# Reading a Nudix Hydrolase Surface Through a Nanobody's Three Loops

How does a small protein hold a surface that is greasy in the middle and charged around the rim? That is the problem this site poses. An exposed tryptophan and a few aliphatic side chains want dry, well-fitted company, while acidic and basic residues close by want partners of opposite charge. One binder has to satisfy both.

The target is a Nudix hydrolase domain-containing protein from Planctomycetota. Enzymes of this family typically cleave nucleoside diphosphates linked to other groups. The binder is a nanobody, a single antibody domain that reaches out with three loops, CDR1, CDR2 and CDR3. Everything here, structures and outcomes alike, is computed; no experiment has checked which way any change moves binding.

Target sequence: MASSENTAIQQAAAIPYRYREREPEFCMITSIRQGTWGFPKGIIDPGETAEETALKEAEEEAGLHGRIAGDLLGRYEYCKWGAVLAVKVYLMQVTAADDDWQEADLRKRRWFRAEEALAAIDRSELRELLAAARQRIESQSG

Starting nanobody sequence: QVQLQESGGGLVQAGGSLRLSCAASGSSGRIYVWGWYRQAPGKQREFVAISIVELLLYAGSVKGRFTISRDNAKNTVYLQMNSLEPEDTAVYYCNVYQKELGYWGQGTQVTVSA

In silico complex, binder last:
Amino acid sequence: MASSENTAIQQAAAIPYRYREREPEFCMITSIRQGTWGFPKGIIDPGETAEETALKEAEEEAGLHGRIAGDLLGRYEYCKWGAVLAVKVYLMQVTAADDDWQEADLRKRRWFRAEEALAAIDRSELRELLAAARQRIESQSG
Amino acid sequence: QVQLQESGGGLVQAGGSLRLSCAASGSSGRIYVWGWYRQAPGKQREFVAISIVELLLYAGSVKGRFTISRDNAKNTVYLQMNSLEPEDTAVYYCNVYQKELGYWGQGTQVTVSA
């Protein structure tokens, strides 16, 4: 049994965005089993940072390239396999999107305006994080 | 699609040992979650052990007697079962997750005689 702080399985996620006509758009992908809209995420390998993992998962799951925008946006936890999974979430500014990528056959990918993204999200934790992402992006706009 | 093949089951006397193996094939990426479950006749399938990255978790009834391990190069998980008791008699199933998808093996019989 691991220590209490380190018993959680560490994951990282990216909320990918771009500007289109001075408005933010968010890239979402469907989960493989249920087809629900969400964001790329995955388990942090030993030796990787959370930021590196977020970018790696965005590339693998959504075919997206870019950079982490700012500090940790937020975090949430959930239970699976009898363990706690702890997810660190980062805002990611997208600079390129591939037409063919590793998980293209398993997941849909779509760009959403902020209000459309909020309406598409089922999980309250993800809606809260998207709202935080919007606020950060809006506060950055000159 | 991930395919799982369990092996290593059999008949053993109480106090004995067995090592189960489960080899995965057809995966398109790294498998981080490997589990063992068992089902005795007339009972529901129950958790035995799971390996999640570096985290190992065991059911209370097997803690200290069973050890889960894996060989990433062979894409294989093991269950070393020591100090076996008749109540460990069951079909043992391998379960893995690749991303969000779970896969089950067909099971291997373990029978522990008094």
């Amino acid at each position: 049994m691991a220590s209490s702080e380190n018993t959680a399985i560490q994951q990282a996620a990216a909320i990918p965005y771009r500007y289109r006509e001075r408005e933010p758009e968010f890239c979402m992908i469907t989960s493989i089993r249920q087809g629900t809209w969400g964001f790329p995420k995955g388990i942090i390998d030993p030796g990787e940072t959370a930021e590196e993992t977020a970018l790696k998962e965005a590339e693998e799951e959504a075919g997206l390239h870019g950079r982490i925008a700012g500090d940790l946006l937020g975090r949430y936890e959930y239970c699976k396999w009898g363990a706690v999974l702890a997810v660190k979430v980062y805002l990611m500014q997208v600079t390129a999107a591939d037409d063919d990528w590793q998980e293209a056959d398993l997941r849909k990918r779509r760009w959403f305006r902020a209000e459309e993204a909020l309406a598409a999200i089922d999980r309250s934790e993800l809606r809260e994080l998207l709202a935080a992402a919007r606020q950060r992006i809006e506060s950055q706009s000159g | 699609q991930v395919q799982l093949q369990e092996s290593g089951g059999g008949l053993v006397q109480a106090g004995g040992s067995l090592r189960l193996s489960c080899a995965a094939s057809g995966s398109s990426g790294r498998i981080y979650v490997w589990g063992w479950y068992r089902q005795a006749p007339g009972k529901q399938r129950e958790f035995v052990a799971i390996s999640i990255v570096e985290l190992l978790l065991y059911a209370g009834s097997v803690k200290g007697r069973f050890t889960i391990s894996r060989d990433n190069a062979k894409n294989t998980v093991y269950l070393q079962m020591n100090s076996l008791e008749p109540e460990d008699t069951a079909v043992y199933y391998c379960n893995v997750y690749q991303k969000e998808l779970g896969y089950w093996g067909q099971g291997t019989q373990v029978t522990v005689s008094a």

Residues are numbered sequentially along each chain, not by an antibody scheme.

How does the starting model sit? In CDR1, the binder's Y32 meets the target's I43 and D45, and V33 meets W81. In CDR2, I50 and I52 cover W81, I52 and L55 reach I9, and V53 touches I43. In CDR3, Y97 lies on W81, K99 pairs with the acidic E57, E60, E61 and E103, E100 engages S31, I32 and R107, and L101 rests on I32. This is the first incumbent, and each candidate is compared with the incumbent of its moment.

## The CDR1 edge and the W81 face

Is the R30N candidate better than, worse than, or the same as the incumbent for binding the target? Worse, by prediction, so the incumbent stays. R30 sits in CDR1, where it only grazes the target's D45. N30 has no lasting contact at all. Arginine is positive and asparagine neutral, so the likely loss is a mild attraction to the acidic D45.

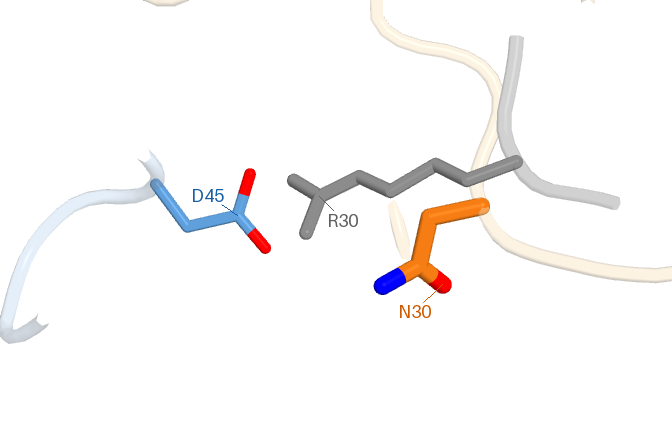
The R30N change, with the old side chain in gray, the new one in orange and the target's D45 in blue. Dashes in these pictures mark polar contacts in a single prediction; a bond that most other predictions lack is treated as absent in the text.

How would binding shift if the binder took on Y97V? It would likely weaken, and the incumbent is kept. Y97, in CDR3, lies against the target's W81, and V97 still touches the same residue. What goes is the aromatic ring: valine is smaller and offers the broad indole of W81 less surface, which probably accounts for the drop.

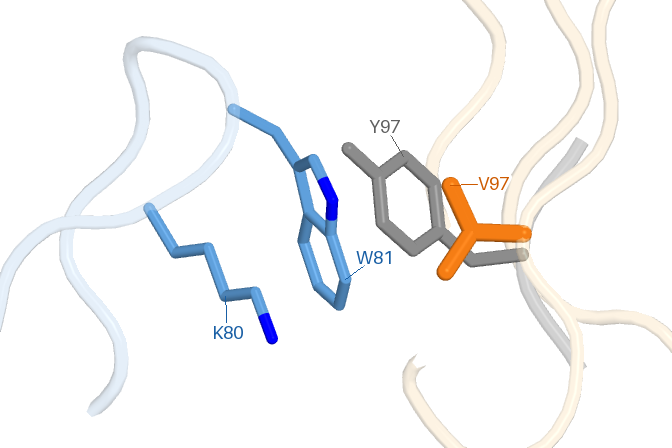
The Y97V change, shown with the target's K80 and W81.

## CDR2 across I9, W81 and P46

Is the I52Y candidate expected to keep, gain or lose binding? It is likely to lose a great deal, so I52 remains. This CDR2 isoleucine touches both I9 and W81 on the target. With Y52 the model cannot settle on a trustworthy arrangement, so there are no new contacts to read. Tyrosine is larger and carries a polar hydroxyl, and one or both may suit this greasy spot poorly.

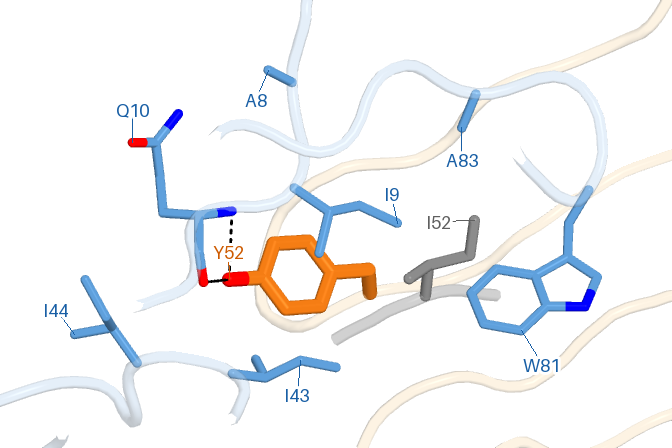
The I52Y change, shown with target residues including I9, I43, W81 and A83.

How does E54D alter the interaction between binder and target? It is predicted to leave it about the same, and the incumbent carries on without it. E54 is a CDR2 residue that just brushes the target's P46, and D54 makes no steady contact. Both side chains are negative, and aspartate is merely shorter. With so little touching to begin with, there is probably little to lose.

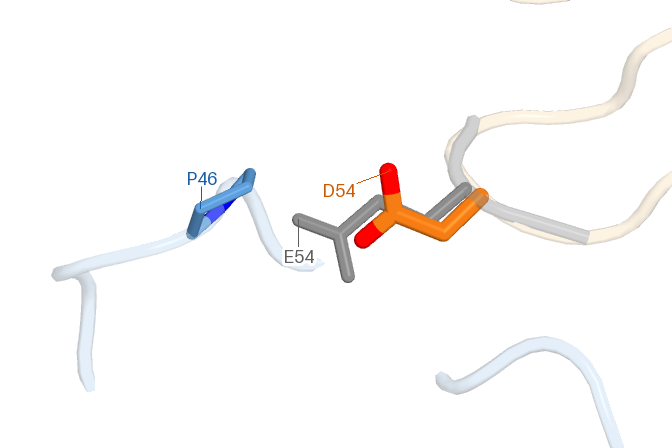
The E54D change, shown with the target's P46.

Is L55F better, worse, or the same? Worse, according to the prediction, and L55 stays in the incumbent. In CDR2, L55 rests on the target's I9. F55 keeps that contact and adds A83, yet the candidate still falls behind. More contacts do not always mean stronger binding. The contacts alone do not explain the loss, though phenylalanine's greater bulk may fit less comfortably here.

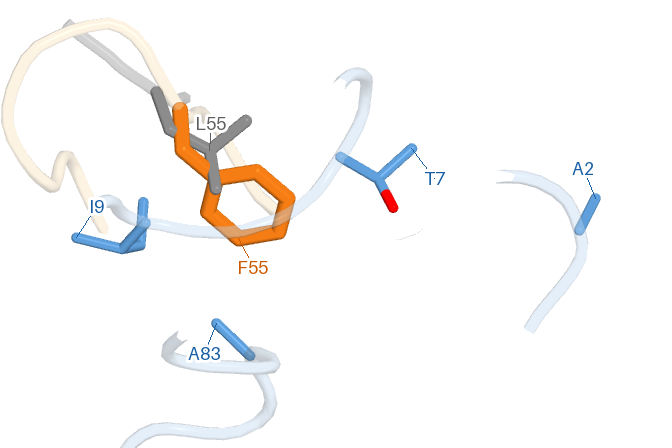
The L55F change, shown with the target's A2, T7, I9 and A83.

How would binding shift with I50M? It would probably weaken, so the incumbent holds. I50, at the start of CDR2, lies against the target's W81, and M50 does the same. Both side chains are nonpolar and the listed partner is unchanged, so the contacts give no reason for the loss. The lesson is modest: keeping a contact is no guarantee of keeping its value.

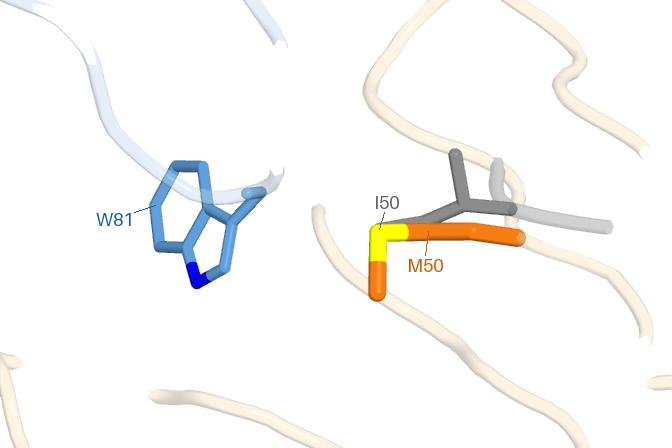
The I50M change, shown with the target's W81.

## The tip of CDR3 at I32 and R107

Is E100D expected to keep, gain or lose binding? It is likely to lose some, and E100 is retained. This CDR3 glutamate touches S31 and I32 on the target, hydrogen-bonds to the backbone of I32 and forms a salt bridge with R107. D100 gives all of that up and pairs with K80 instead. The charge is the same but the side chain is shorter, so reach is the probable difference: one new salt bridge does not appear to repay a whole set of contacts.

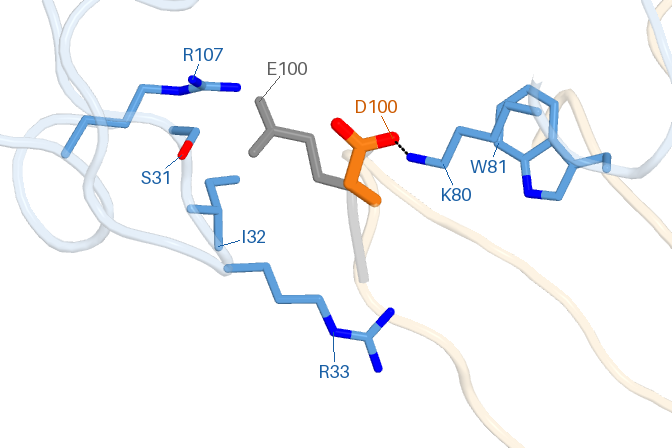
The E100D change, shown with target residues including I32, K80 and R107.

How does L101V alter the interaction? It is diminished, the prediction says, and the incumbent is unchanged. L101 is the CDR3 neighbor of E100 and rests on the target's I32. V101 makes only slight contact there. Both residues are hydrophobic, but valine is smaller, so it plausibly covers too little of I32 to do leucine's job.

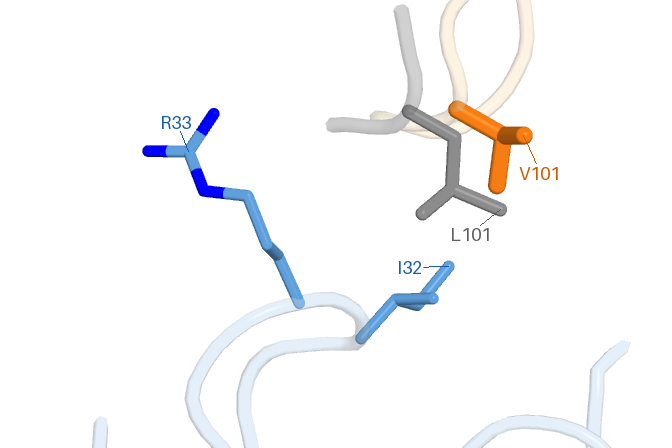
The L101V change, shown with the target's I32 and R33.

## CDR1 and CDR2 over W81 and I9

Is V33T better than, worse than, or the same as the incumbent? Worse, on the computed ranking, so V33 stays. This CDR1 valine lies on the target's W81, and T33 does too. The two side chains are close in size, but threonine brings a hydroxyl group. Polarity set against a largely greasy surface is the likely cost.

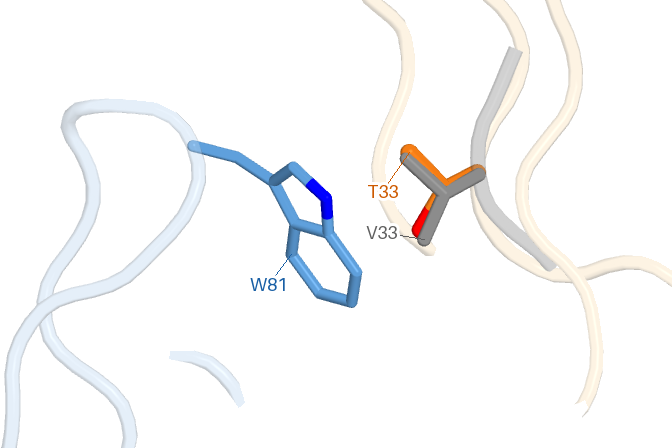
The V33T change, shown with the target's W81.

How would binding shift if L55 became arginine, the L55R change? It would likely weaken, and the incumbent keeps its leucine. R55 still lies along the target's I9, as L55 does. What differs is character: arginine is long and positively charged, and I9 offers that charge nothing to pair with. A purely hydrophobic side chain seems the better match.

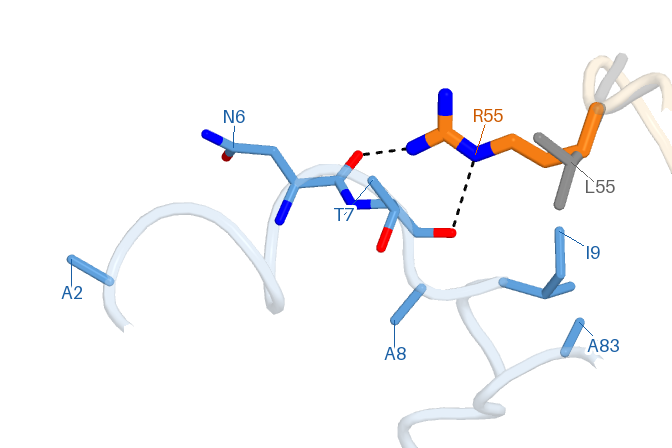
The L55R change, shown with target residues including T7, I9 and A83.

Is V33M expected to keep, gain or lose binding? It is likely to keep it, at about the same level, so the incumbent is not replaced. M33 rests on the target's W81 as V33 does, but the binder's I50, nearby in CDR2, loses its own contact with W81. Methionine is larger and still nonpolar. Perhaps what it brings to the tryptophan roughly offsets what I50 gives up.

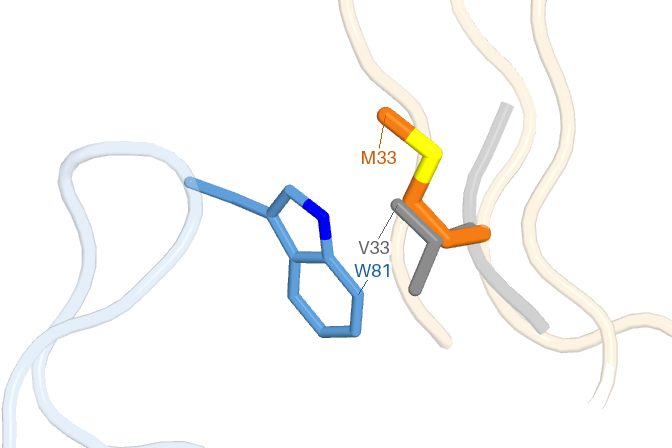
The V33M change, shown with the target's W81.

How does I52G alter the interaction? It is greatly diminished in the prediction, and I52 remains. The isoleucine's contacts with the target's I9 and W81 have no counterpart to compare, because the model finds no reliable placement for this candidate. Glycine has no side chain beyond a hydrogen, so the simplest inference is that the hydrophobic filling between those two target residues is gone.

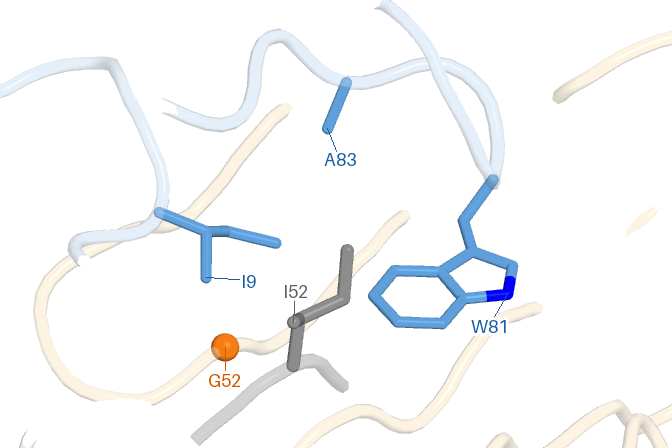
The I52G change, shown with the target's I9, W81 and A83.

## CDR3 between R33 and K80

Is L101F better, worse, or the same? Worse, as predicted, and the incumbent keeps L101. Here the contact moves: L101 rests on the target's I32, while F101 lies on R33. Elsewhere in CDR3, Y97 gains contact with K80, including a hydrogen bond, but that is not enough to rescue the candidate. The larger aromatic ring probably does not fit over I32 as leucine does.

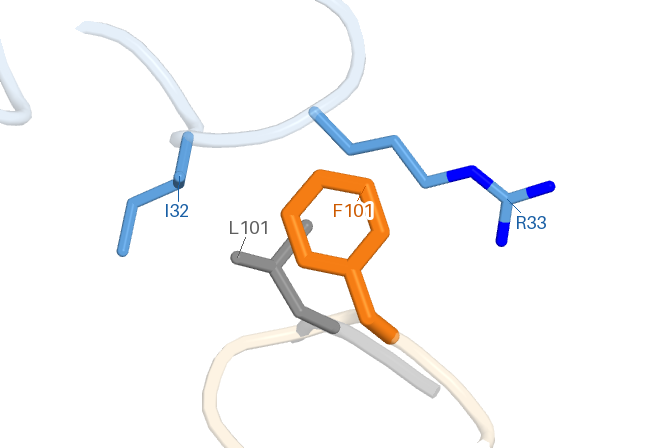
The L101F change, shown with the target's I32 and R33.

How would binding shift with Y97L? It would probably weaken sharply, so Y97 stays. The tyrosine's place on the target's W81 is lost from view, since the model gives no dependable pose with L97. Leucine is hydrophobic but not aromatic. Together with the Y97V candidate, this suggests that greasiness alone does not satisfy W81 from this position.

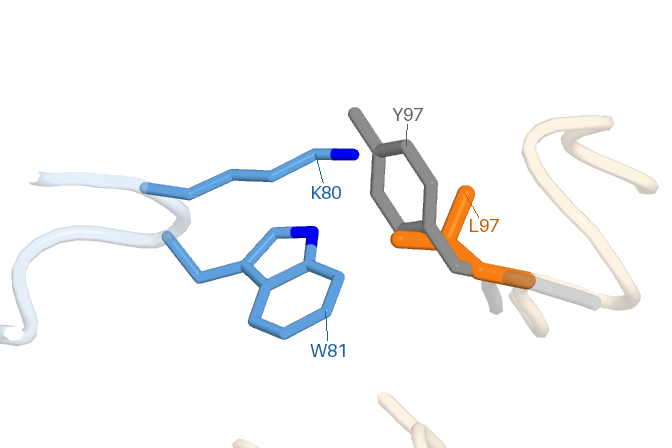
The Y97L change, shown with the target's K80 and W81.

Is Y97W expected to keep, gain or lose binding? It is likely to gain, and the candidate becomes the new incumbent, so W97 is carried forward. W97 stays on the target's W81 and also touches K80, which Y97 does not do in the previous incumbent. Tryptophan is aromatic like tyrosine but larger, so the broader surface it lays over this patch is the probable source of the gain.

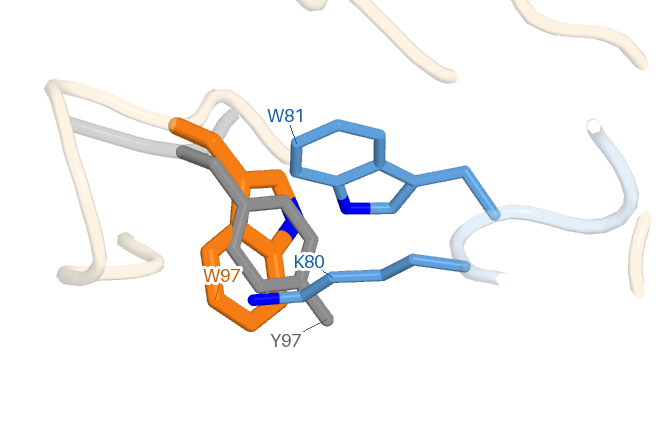
The Y97W change, shown with the target's K80 and W81.

How does L101W, now tried alongside W97, alter the interaction? It is greatly diminished, by prediction, and the incumbent keeps L101. W101 leaves the target's I32 and settles on R33, while the binder's E100 picks up a hydrogen bond to the backbone of R33. That extra bond does not make up the difference. As with L101F, a bulky aromatic ring here seems too large to keep leucine's place on I32.

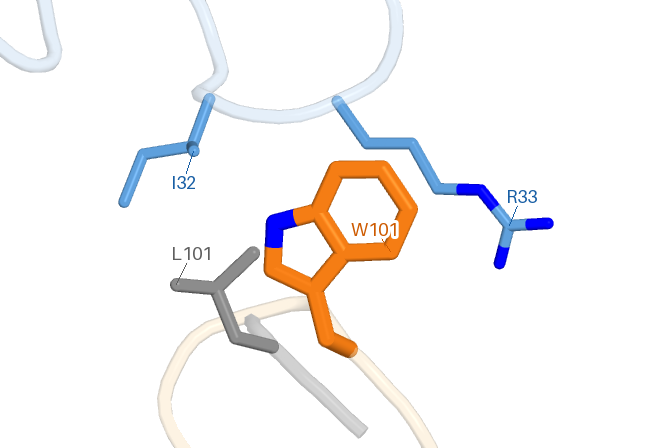
The L101W change, shown with the target's I32 and R33.

## CDR1 beside I43 and D45

Is Y32H, again tried alongside W97, better than, worse than, or the same as the incumbent? Better, the prediction says, so H32 joins W97 in a new incumbent. Y32 touches the target's I43 and D45 and hydrogen-bonds to D45, and H32 keeps every one of those contacts. The contact list therefore does not explain the gain. Histidine can carry a positive charge, which might favor the acidic D45, but its charge state here is unknown.

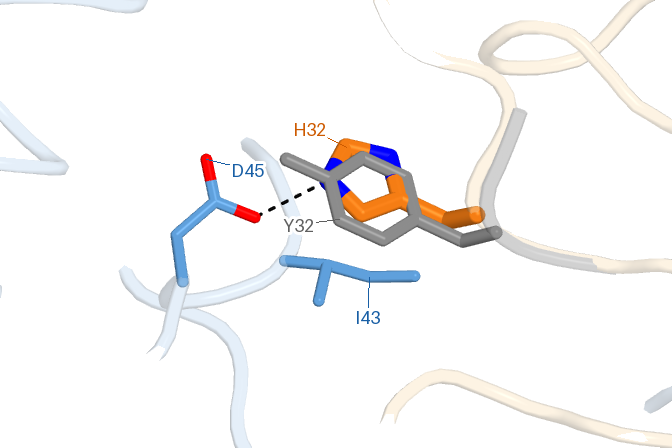
The Y32H change, shown with the target's I43 and D45.

## What this site asks of a binder

Which design stands at the end? It is the starting nanobody with Y97W and Y32H, and its predicted binding is far stronger than the start's. Its interface is modelled with confidence. R30 now forms a salt bridge with the target's D45, and V53 reaches P46 as well as I43.

Final nanobody sequence: QVQLQESGGGLVQAGGSLRLSCAASGSSGRIHVWGWYRQAPGKQREFVAISIVELLLYAGSVKGRFTISRDNAKNTVYLQMNSLEPEDTAVYYCNVWQKELGYWGQGTQVTVSA

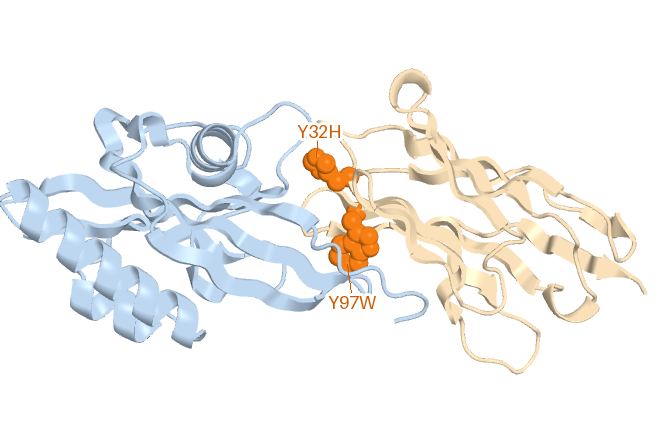
The whole final complex, with the target in pale blue, the binder in pale orange and the side chains that differ from the start as orange spheres.

What do the predictions favor, then? Over W81, they favor a large aromatic side chain at position 97: tryptophan leads tyrosine, while valine and leucine both fall short. Position 33 wants a nonpolar residue, with valine and methionine about equal and threonine worse. Isoleucine is the best choice seen at positions 50 and 52, and 52 is the least forgiving, since both tyrosine and glycine cost a great deal.

Over I9, position 55 favors leucine over either a bulkier ring or a charge. Over I32, position 101 also favors leucine: valine reaches too little, and phenylalanine and tryptophan slide to R33.

And the charged rim? Position 100 favors glutamate, whose length spans I32 and R107 where aspartate's does not. Near D45, arginine at 30 and histidine at 32 are preferred, though the reason for the histidine remains open. K99 faces four acidic target residues, so a positive charge there makes sense, but no candidate tests it. Position 54 matters little, at least between glutamate and aspartate.

What is best avoided? Polar or charged groups set against the greasy center, shortened side chains where reach counts, and extra bulk added merely to collect contacts.